# Substitutions in a nanobody against an SmpA/OmlA domain lipoprotein

The surface covered by this nanobody combines a patch of β-strands with the loops beside it. The strands present hydrophobic side chains next to charged ones, while the loops are mostly polar. The target is a lipoprotein SmpA/OmlA domain-containing protein from Nitrospinaceae, and the sequence used may be only one domain of it.

Target sequence: MTIKGFNIAGVLFLFFLSGCGTVGQNFDSSQVNSIQSNVTNQTEILDKFGPPYKEGIENGQVMWTYQFDQWNALGPAKSKDMVILFDEKNVVRAYRYTTSEPE

Starting nanobody sequence: EVKLVESGGGLVQPGGSLRLSCAASGSVHTLQAMGWYRQTPGKQRDLVADITRGGNPRYGDSVKGRFTISRDNTKNTVYLQMNSLKPEDTAVYYCYGLDIFFVEYWGQGTQVTVSS

This is the structural model for those sequences.
């Protein structure tokens, strides 16, 4: 009677060692420099980058977050995120772009 | 920490002009925008104008065409040229700054009074 001892699942442990994964959705970060605070509107942001990963409120104003994180087992994780604050007329009031890579 | 100091307020007749200045000090490299809000007693602060580090201005509807905002990045100073002043422009004018972490900074205010 050997039914119990055969399927010790080592396969689950190997998935943790692969080290490949993403969070969020990639967005075209080459267009970040085209954002002009006090000029670019929310529709233009949607056209450039697509829907945000998260929508929130900061200081009573609509805030959009774009996030893309990527892990790999052989090198440093890559991450980029952008936070956009809109005014009451849905125009970009301020934004911040952060990346793990230069430029 | 950013500190904002306003100057240039005062009493002026209707149709007159004033120029406000606001000098920023401290961690000024973190500021994305500077500008002005105003408040009358019993009301919320209303946008008058702001300007980004890149020079893009924004104006409140009631001041478009009469007020001009400008920024001197080498002096970390913003200026508000107020022309064709009306009694309804009477308020306390607060310098305002917004940093890259969306933290808001406020000056202590300067009184502008437009009256005969």
């Amino acid at each position: 009677m050997t039914i119990k001892g055969f399927n010790i699942a080592g396969v689950l442990f190997l998935f943790f060692l692969s080290g490949c994964g993403t969070v969020g959705q990639n967005f075209d970060s080459s267009q970040v420099n085209s954002i002009q605070s006090n000029v670019t509107n929310q529709t233009e942001i949607l056209d450039k980058f697509g829907p945000p990963y998260k929508e929130g409120i900061e200081n009573g104003q609509v805030m959009w977050t774009y996030q893309f994180d990527q892990w790999n087992a052989l090198g440093p994780a890559k991450s980029k995120d952008m936070v956009i604050l809109f005014d009451e007329k849905n125009v970009v009031r301020a934004y911040r772009y952060t990346t793990s890579e230069p430029e | 920490e950013v500190k904002l100091v306003e100057s240039g307020g005062g009493l002026v007749q209707p149709g007159g002009s004033l120029r406000l200045s606001c000098a920023a000090s401290g961690s000024v490299h973190t500021l994305q925008a500077m500008g002005w809000y105003r408040q009358t007693p019993g009301k919320q602060r209303d946008l008058v104008a702001d300007i980004t580090r890149g020079g893009n201005p924004r104006y409140g509807d009631s001041v478009k065409g009469r007020f001009t905002i400008s920024r001197d990045n080498t002096k970390n100073t913003v200026y508000l040229q107020m022309n064709s002043l009306k009694p309804e422009d009477t308020a306390v004018y607060y310098c305002y700054g917004l940093d890259i972490f969306f933290v808001e900074y406020w000056g202590q205010g300067t009184q502008v009074t437009v009256s005969s």

Residues are numbered sequentially along each chain, without an antibody numbering scheme. All structures and outcomes here are computed rather than measured, so real binding may differ.

In the starting model, the nanobody's CDR2 lies against the target loop S37–V39, and its CDR3 reaches the strands containing target V83, L85 and R93–R96. CDR1 and the framework add polar contacts. Each design is built from the reference, meaning the best design so far, and is compared with it. The first reference is the starting sequence. Substitutions always refer to the nanobody.

## D50S

D50S is expected to give a much weaker binder. In the reference, D50 in CDR2 forms a hydrogen bond with target N38. With serine, the nanobody can no longer be placed reliably on the target, so there are no new contacts to read. Serine can form hydrogen bonds too, but it is shorter and uncharged, and it may be unable to replace the carboxylate. The reference keeps D50.

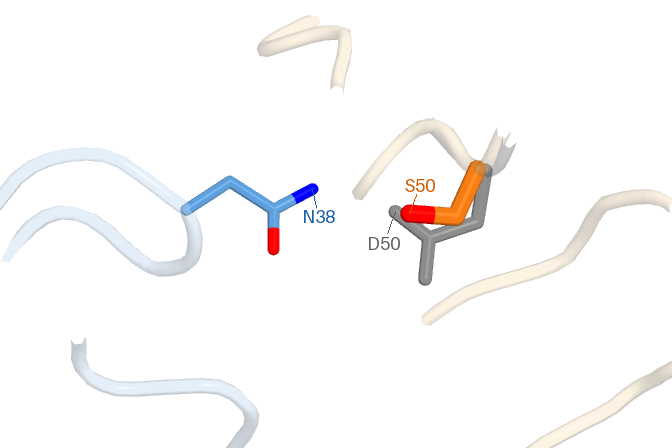
D50S laid onto the reference pose near target N38, with the old side chain in gray, the new one in orange and target residues in blue. Only one of the repeated predictions is pictured each time, with dashes for its possible hydrogen bonds; a bond that most other predictions lack is treated as absent in the text.

## T30D and F101W

Together, T30D and F101W are predicted to be beneficial. Position 30 in CDR1 has no consistent target contact as either threonine or aspartate. Position 101 in CDR3 only grazes target R96, before and after its ring is enlarged. The one gain lies elsewhere, as nanobody Q32 now rests against target A94.

A small adjustment of the loops could be responsible, but the contacts do not reveal which substitution helps. Both are carried into the new reference.

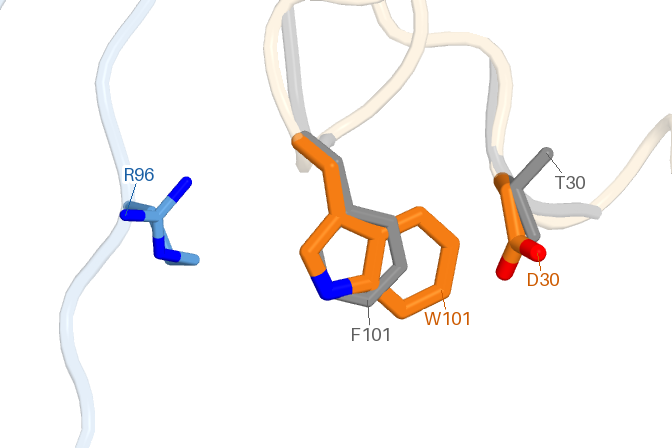
Close-up of F101W and T30D, with target R96.

## F102I

The calculation strongly disfavors F102I. In CDR3, F102 sits against target M63, V83, L85, A94 and Y95, a largely hydrophobic patch. With isoleucine, the predicted binding mode becomes uncertain. Isoleucine is also hydrophobic, but its smaller, branched side chain probably cannot cover the surface that a flat ring does. F102 stays.

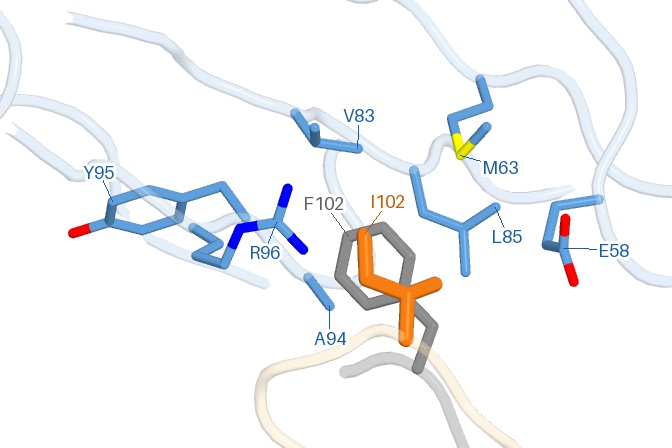
Close-up of F102I, with target E58, M63, V83, L85, A94, Y95 and R96.

## R58N

R58N is predicted to be neutral. R58 in CDR2 leans on target N38 and forms a salt bridge with target D87, but it also brings a positive charge close to target R93. Asparagine keeps the N38 contact and gives up both charge interactions.

The lost attraction and the relieved repulsion may roughly cancel, which is a reason to judge a salt bridge together with its neighbors. With no clear gain, the reference retains arginine.

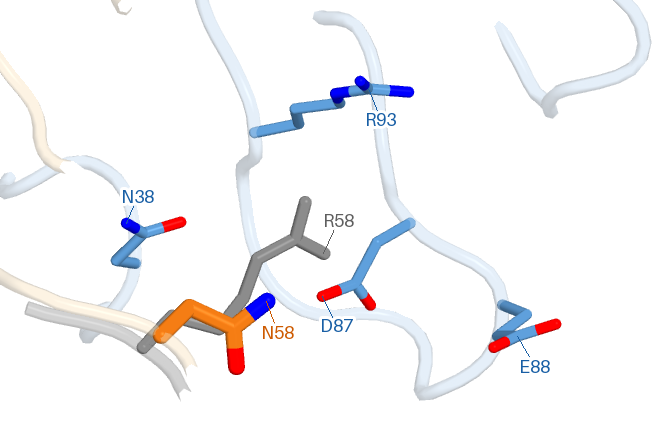
Close-up of R58N, with target N38, D87, E88 and R93.

## R58L and L98I

Combining R58L with L98I is expected to reduce affinity. Like asparagine, leucine at 58 keeps the contact with target N38 and loses both charge interactions. In CDR3, L98 lies against target R93, whereas isoleucine loses that contact and only brushes target N59 and L85. Nanobody D50 gains a salt bridge to R93, but this does not rescue the design.

Since removing the charge at 58 was tolerated earlier, suspicion falls on L98I, although neither substitution is tested alone. Neither is kept.

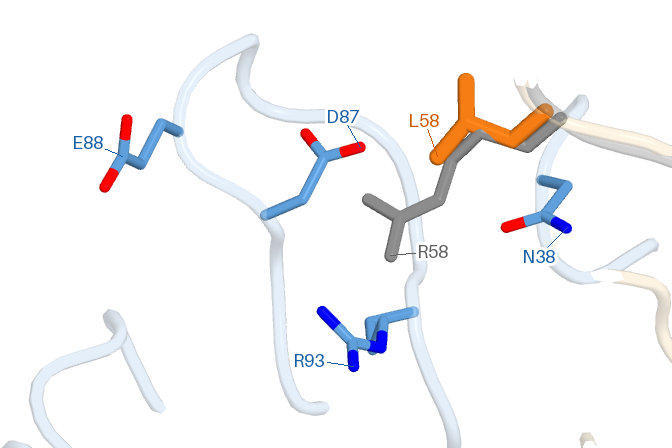
Close-up of R58L, with target N38, D87, E88 and R93.

## E104L

E104L is predicted to be deleterious. In the current reference, E104 in CDR3 makes only a marginal contact with target N59. Leucine sits more fully against that residue, but the hydrogen bond from nanobody Y96 to target R93 disappears.

Extra nonpolar contact with a polar residue may be poor compensation for disturbing the groups around R93. Leucine also removes a negative charge that pairs with this arginine in the starting model. Glutamate remains.

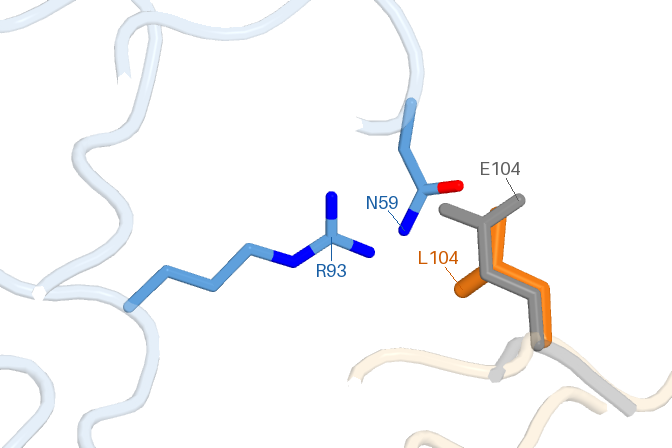
Close-up of E104L, with target N59 and R93.

## D50Q and T52I

The design with D50Q and T52I is expected to be a far weaker binder. Both positions are in CDR2, where D50 hydrogen-bonds to target N38 and T52 fits against target S37 and N38. The variant has no dependable docked position.

Glutamine is longer than aspartate and uncharged, while isoleucine trades the threonine hydroxyl for nonpolar bulk. Either could spoil the fit to this polar loop, and both are discarded.

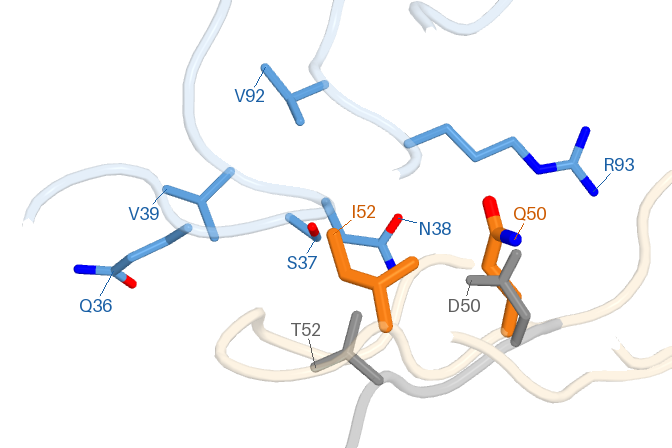
T52I and D50Q laid onto the reference pose, with target Q36, S37, N38, V39, V92 and R93.

## P57S and L98S

P57S with L98S is strongly disfavored by the calculation. P57 in CDR2 only skims target N38, while L98 rests against target R93. After the change, the model cannot settle on a complex.

Serine at 98 would remove most of the hydrocarbon that meets the arginine, and replacing proline could loosen CDR2. The two effects cannot be separated here, and the reference is unchanged.

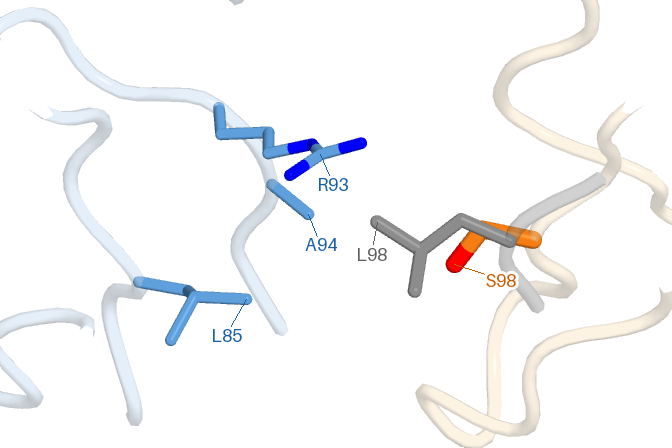
L98S laid onto the reference pose, with target L85, R93 and A94.

## D50S and L98N

Pairing D50S with L98N is expected to reduce affinity sharply. The substitutions alter both the hydrogen-bond partner of target N38 and the leucine beside target R93, and no trustworthy arrangement of the two proteins emerges.

D50S alone already has this effect. The design therefore shows that asparagine at 98 does not rescue it, but says little about L98N itself. Neither is adopted.

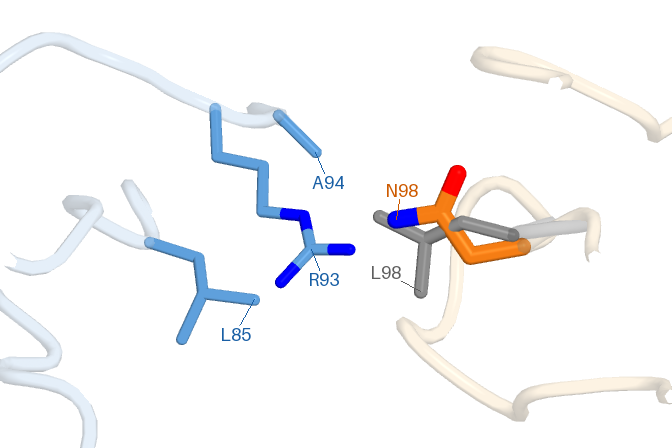
L98N laid onto the reference pose, with target L85, R93 and A94.

## P57T and W101N

P57T together with W101N is predicted to be neutral. Threonine at 57 keeps the faint contact with target N38, and asparagine at 101 keeps the equally faint one with target R96. Elsewhere, nanobody K64 approaches the like-charged target K89, and nanobody F102 loses contact with target M63, without a clear net cost.

Unless their effects cancel, these peripheral positions need neither a proline nor a large aromatic ring. The reference keeps P57 and W101.

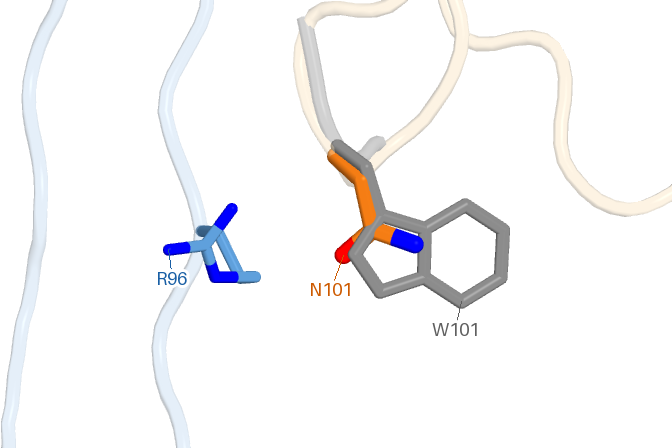
Close-up of W101N, with target R96.

## L98I and F102P

L98I with F102P is predicted to be highly deleterious. In the reference, L98 meets target R93 and F102 covers the patch around target V83 and L85. The variant's placement is too uncertain to assign contacts.

Proline removes the aromatic ring and constrains the CDR3 backbone, which could be enough to explain the result. However, L98I has also appeared in another disfavored pair and may contribute. Both are dropped.

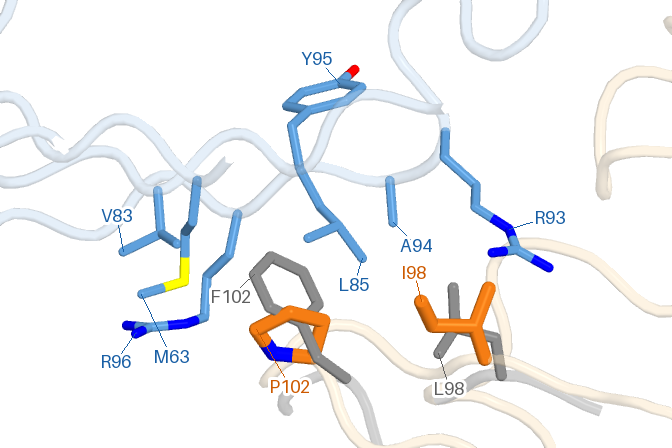
Close-up of F102P and L98I, with target M63, V83, L85, R93, A94, Y95 and R96.

## Q32L and E104D

With Q32L and E104D, the nanobody is expected to be a weaker binder. Q32 in CDR1 lies against target A94 and hydrogen-bonds to the backbone of target Y95. Leucine cannot make that bond and retains only slight contact with the two residues. Meanwhile, aspartate at 104 forms a salt bridge with target R93, where the reference glutamate just grazes target N59.

The lost backbone hydrogen bond plausibly outweighs the new ion pair, although this design cannot prove it. Neither substitution goes forward.

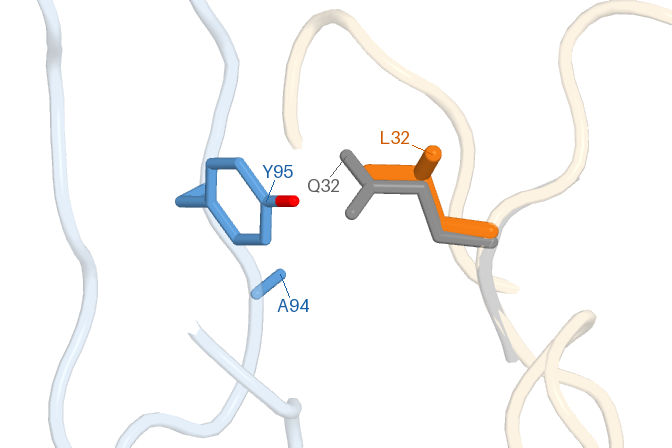
Close-up of Q32L, with target A94 and Y95.

## F102L

F102L is expected to reduce affinity greatly. The phenylalanine's contacts with target M63, V83, L85, A94 and Y95 give way to a poorly defined complex. Leucine branches farther from the backbone than isoleucine, yet it fares just as badly. This suggests that the patch needs the size or flatness of the ring, so F102 is retained.

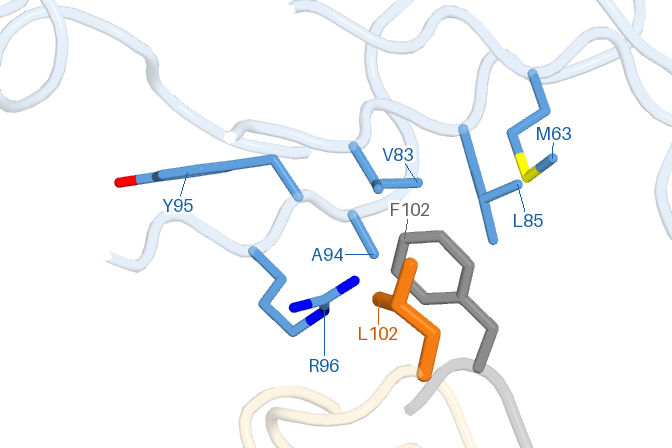
Close-up of F102L, with target M63, V83, L85, A94, Y95 and R96.

## F102Y

F102Y is heavily disfavored by the calculation. Tyrosine preserves the ring that covers the patch around target V83 and L85, yet the model finds no convincing way to dock it. The added hydroxyl may be crowded, or buried without a hydrogen-bond partner.

With isoleucine and leucine also disfavored, the site appears to select for a close, nonpolar fit. Phenylalanine stays in the reference.

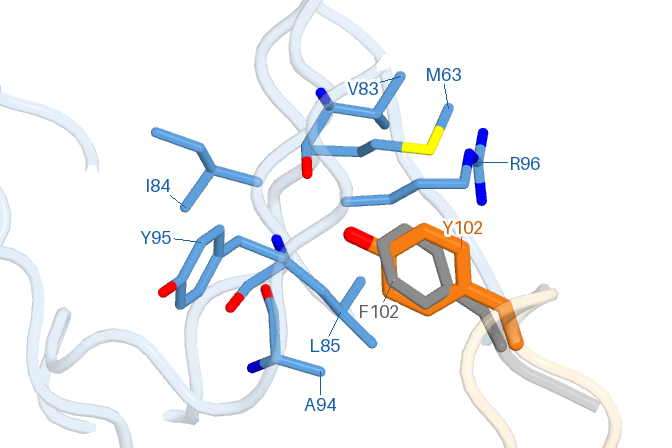
F102Y laid onto the reference pose, with target M63, V83, I84, L85, A94, Y95 and R96.

## I100N

I100N is expected to enhance affinity. Position 100 in CDR3 hydrogen-bonds to target R96 through its own backbone, and it does so with either side chain. The contacts therefore do not explain the gain.

One possibility is that a polar side chain suits this position better than a hydrophobic one with no target surface to cover. Asparagine might also favor the bound shape of the loop. I100N joins T30D and F101W in the new reference.

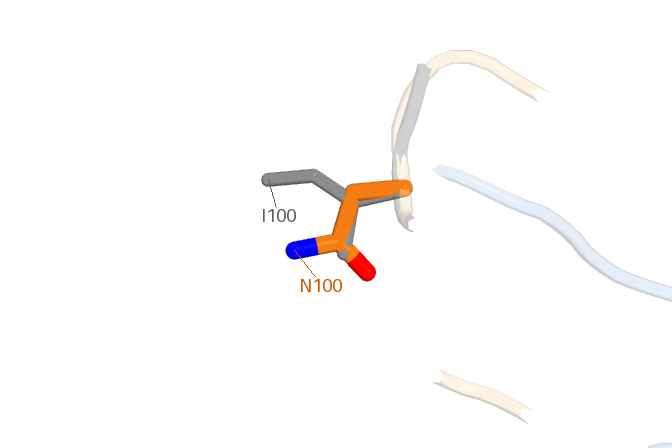
Close-up of I100N, with no target residue near enough to be drawn.

## L98D

L98D is predicted to be strongly deleterious. L98 lies against target R93, so an aspartate might seem well placed for a salt bridge, but the variant yields no reliable model of the complex.

Arginine offers a hydrocarbon stem and a flat face as well as a charge. Leucine may fit these surfaces, whereas a short carboxylate would have to shed water and might not reach a suitable bonding geometry. L98 is kept.

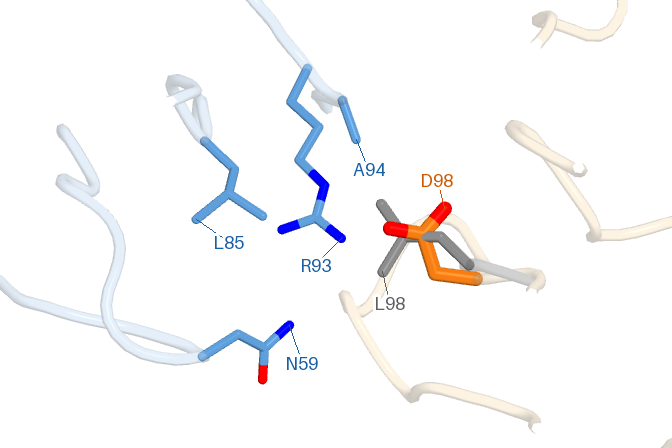
L98D laid onto the reference pose, with target N59, L85, R93 and A94.

## Q32I and E104L

The combination of Q32I and E104L is expected to be a much weaker binder. In the current reference, Q32 contacts target A94 and bonds to the backbone of target Y95, while E104 sits against target N59 and forms a salt bridge with target R93. With both replaced, the binding mode is unresolved.

Neither new side chain can make these polar interactions. E104L was already disfavored alone in an earlier reference, and Q32I may add to the cost. Both are left out.

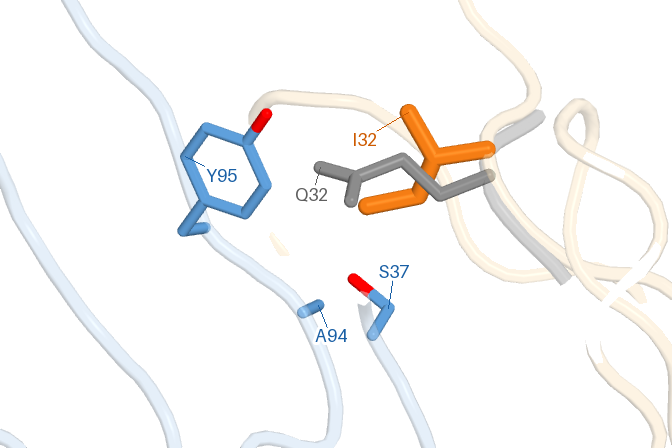
Close-up of Q32I, with target S37, A94 and Y95.

## Y96Q

Y96Q is predicted to be beneficial. Tyrosine at this CDR3 position hydrogen-bonds to target R93, and glutamine preserves the bond. Its smaller, more flexible side chain may fit more easily among the residues surrounding the arginine, although the contacts alone do not account for the improvement. Y96Q enters the reference.

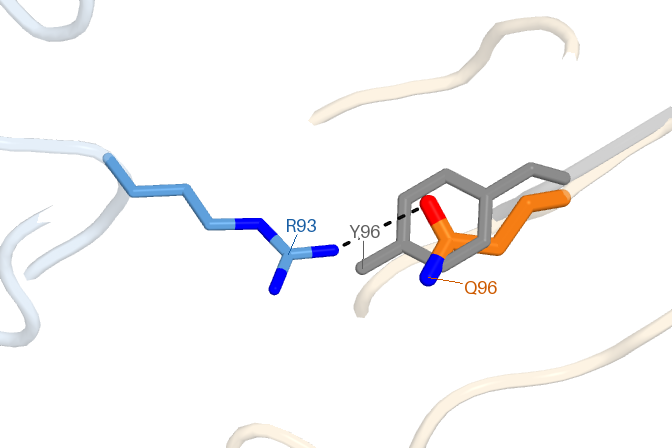
Close-up of Y96Q, with target R93.

## The resulting nanobody

The best design carries T30D, Y96Q, I100N and F101W. It is expected to be a much stronger binder than the starting nanobody, and its interface is modelled with confidence.

Final nanobody sequence: EVKLVESGGGLVQPGGSLRLSCAASGSVHDLQAMGWYRQTPGKQRDLVADITRGGNPRYGDSVKGRFTISRDNTKNTVYLQMNSLKPEDTAVYYCQGLDNWFVEYWGQGTQVTVSS

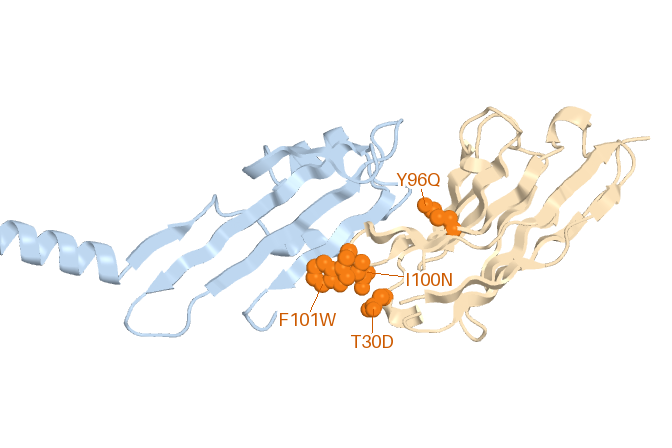
The whole final complex, with the target in pale blue, the nanobody in pale orange and the side chains that differ from the start as orange spheres.

## What this target wants from a binder

The predictions favor phenylalanine at nanobody position 102, covering target M63, V83, L85, A94 and Y95 and reaching E58. Aliphatic replacements and even tyrosine are best avoided there.

Around target R93, they favor leucine at 98 together with polar partners: Y37 and Q96 for hydrogen bonds and E104 for a salt bridge. Aspartate at 98 and leucine at 104 are each disfavored alone, and no pair that replaces L98 holds up.

At the target's S37–V39 loop, the calculations favor keeping D50 as a partner for N38. Nanobody T52 and N56 also contact this loop, and D61 pairs with target K89, though none of these is tested alone. Q32 bonds to the backbone of target Y95, and both designs that make it hydrophobic are disfavored, each alongside another substitution.

Nanobody positions 57, 58 and 101 appear more tolerant. Overall, the predictions favor preserving the closely fitted hydrophobic contacts and their polar neighbors, while seeking gains at peripheral positions or through substitutions that keep an existing hydrogen bond.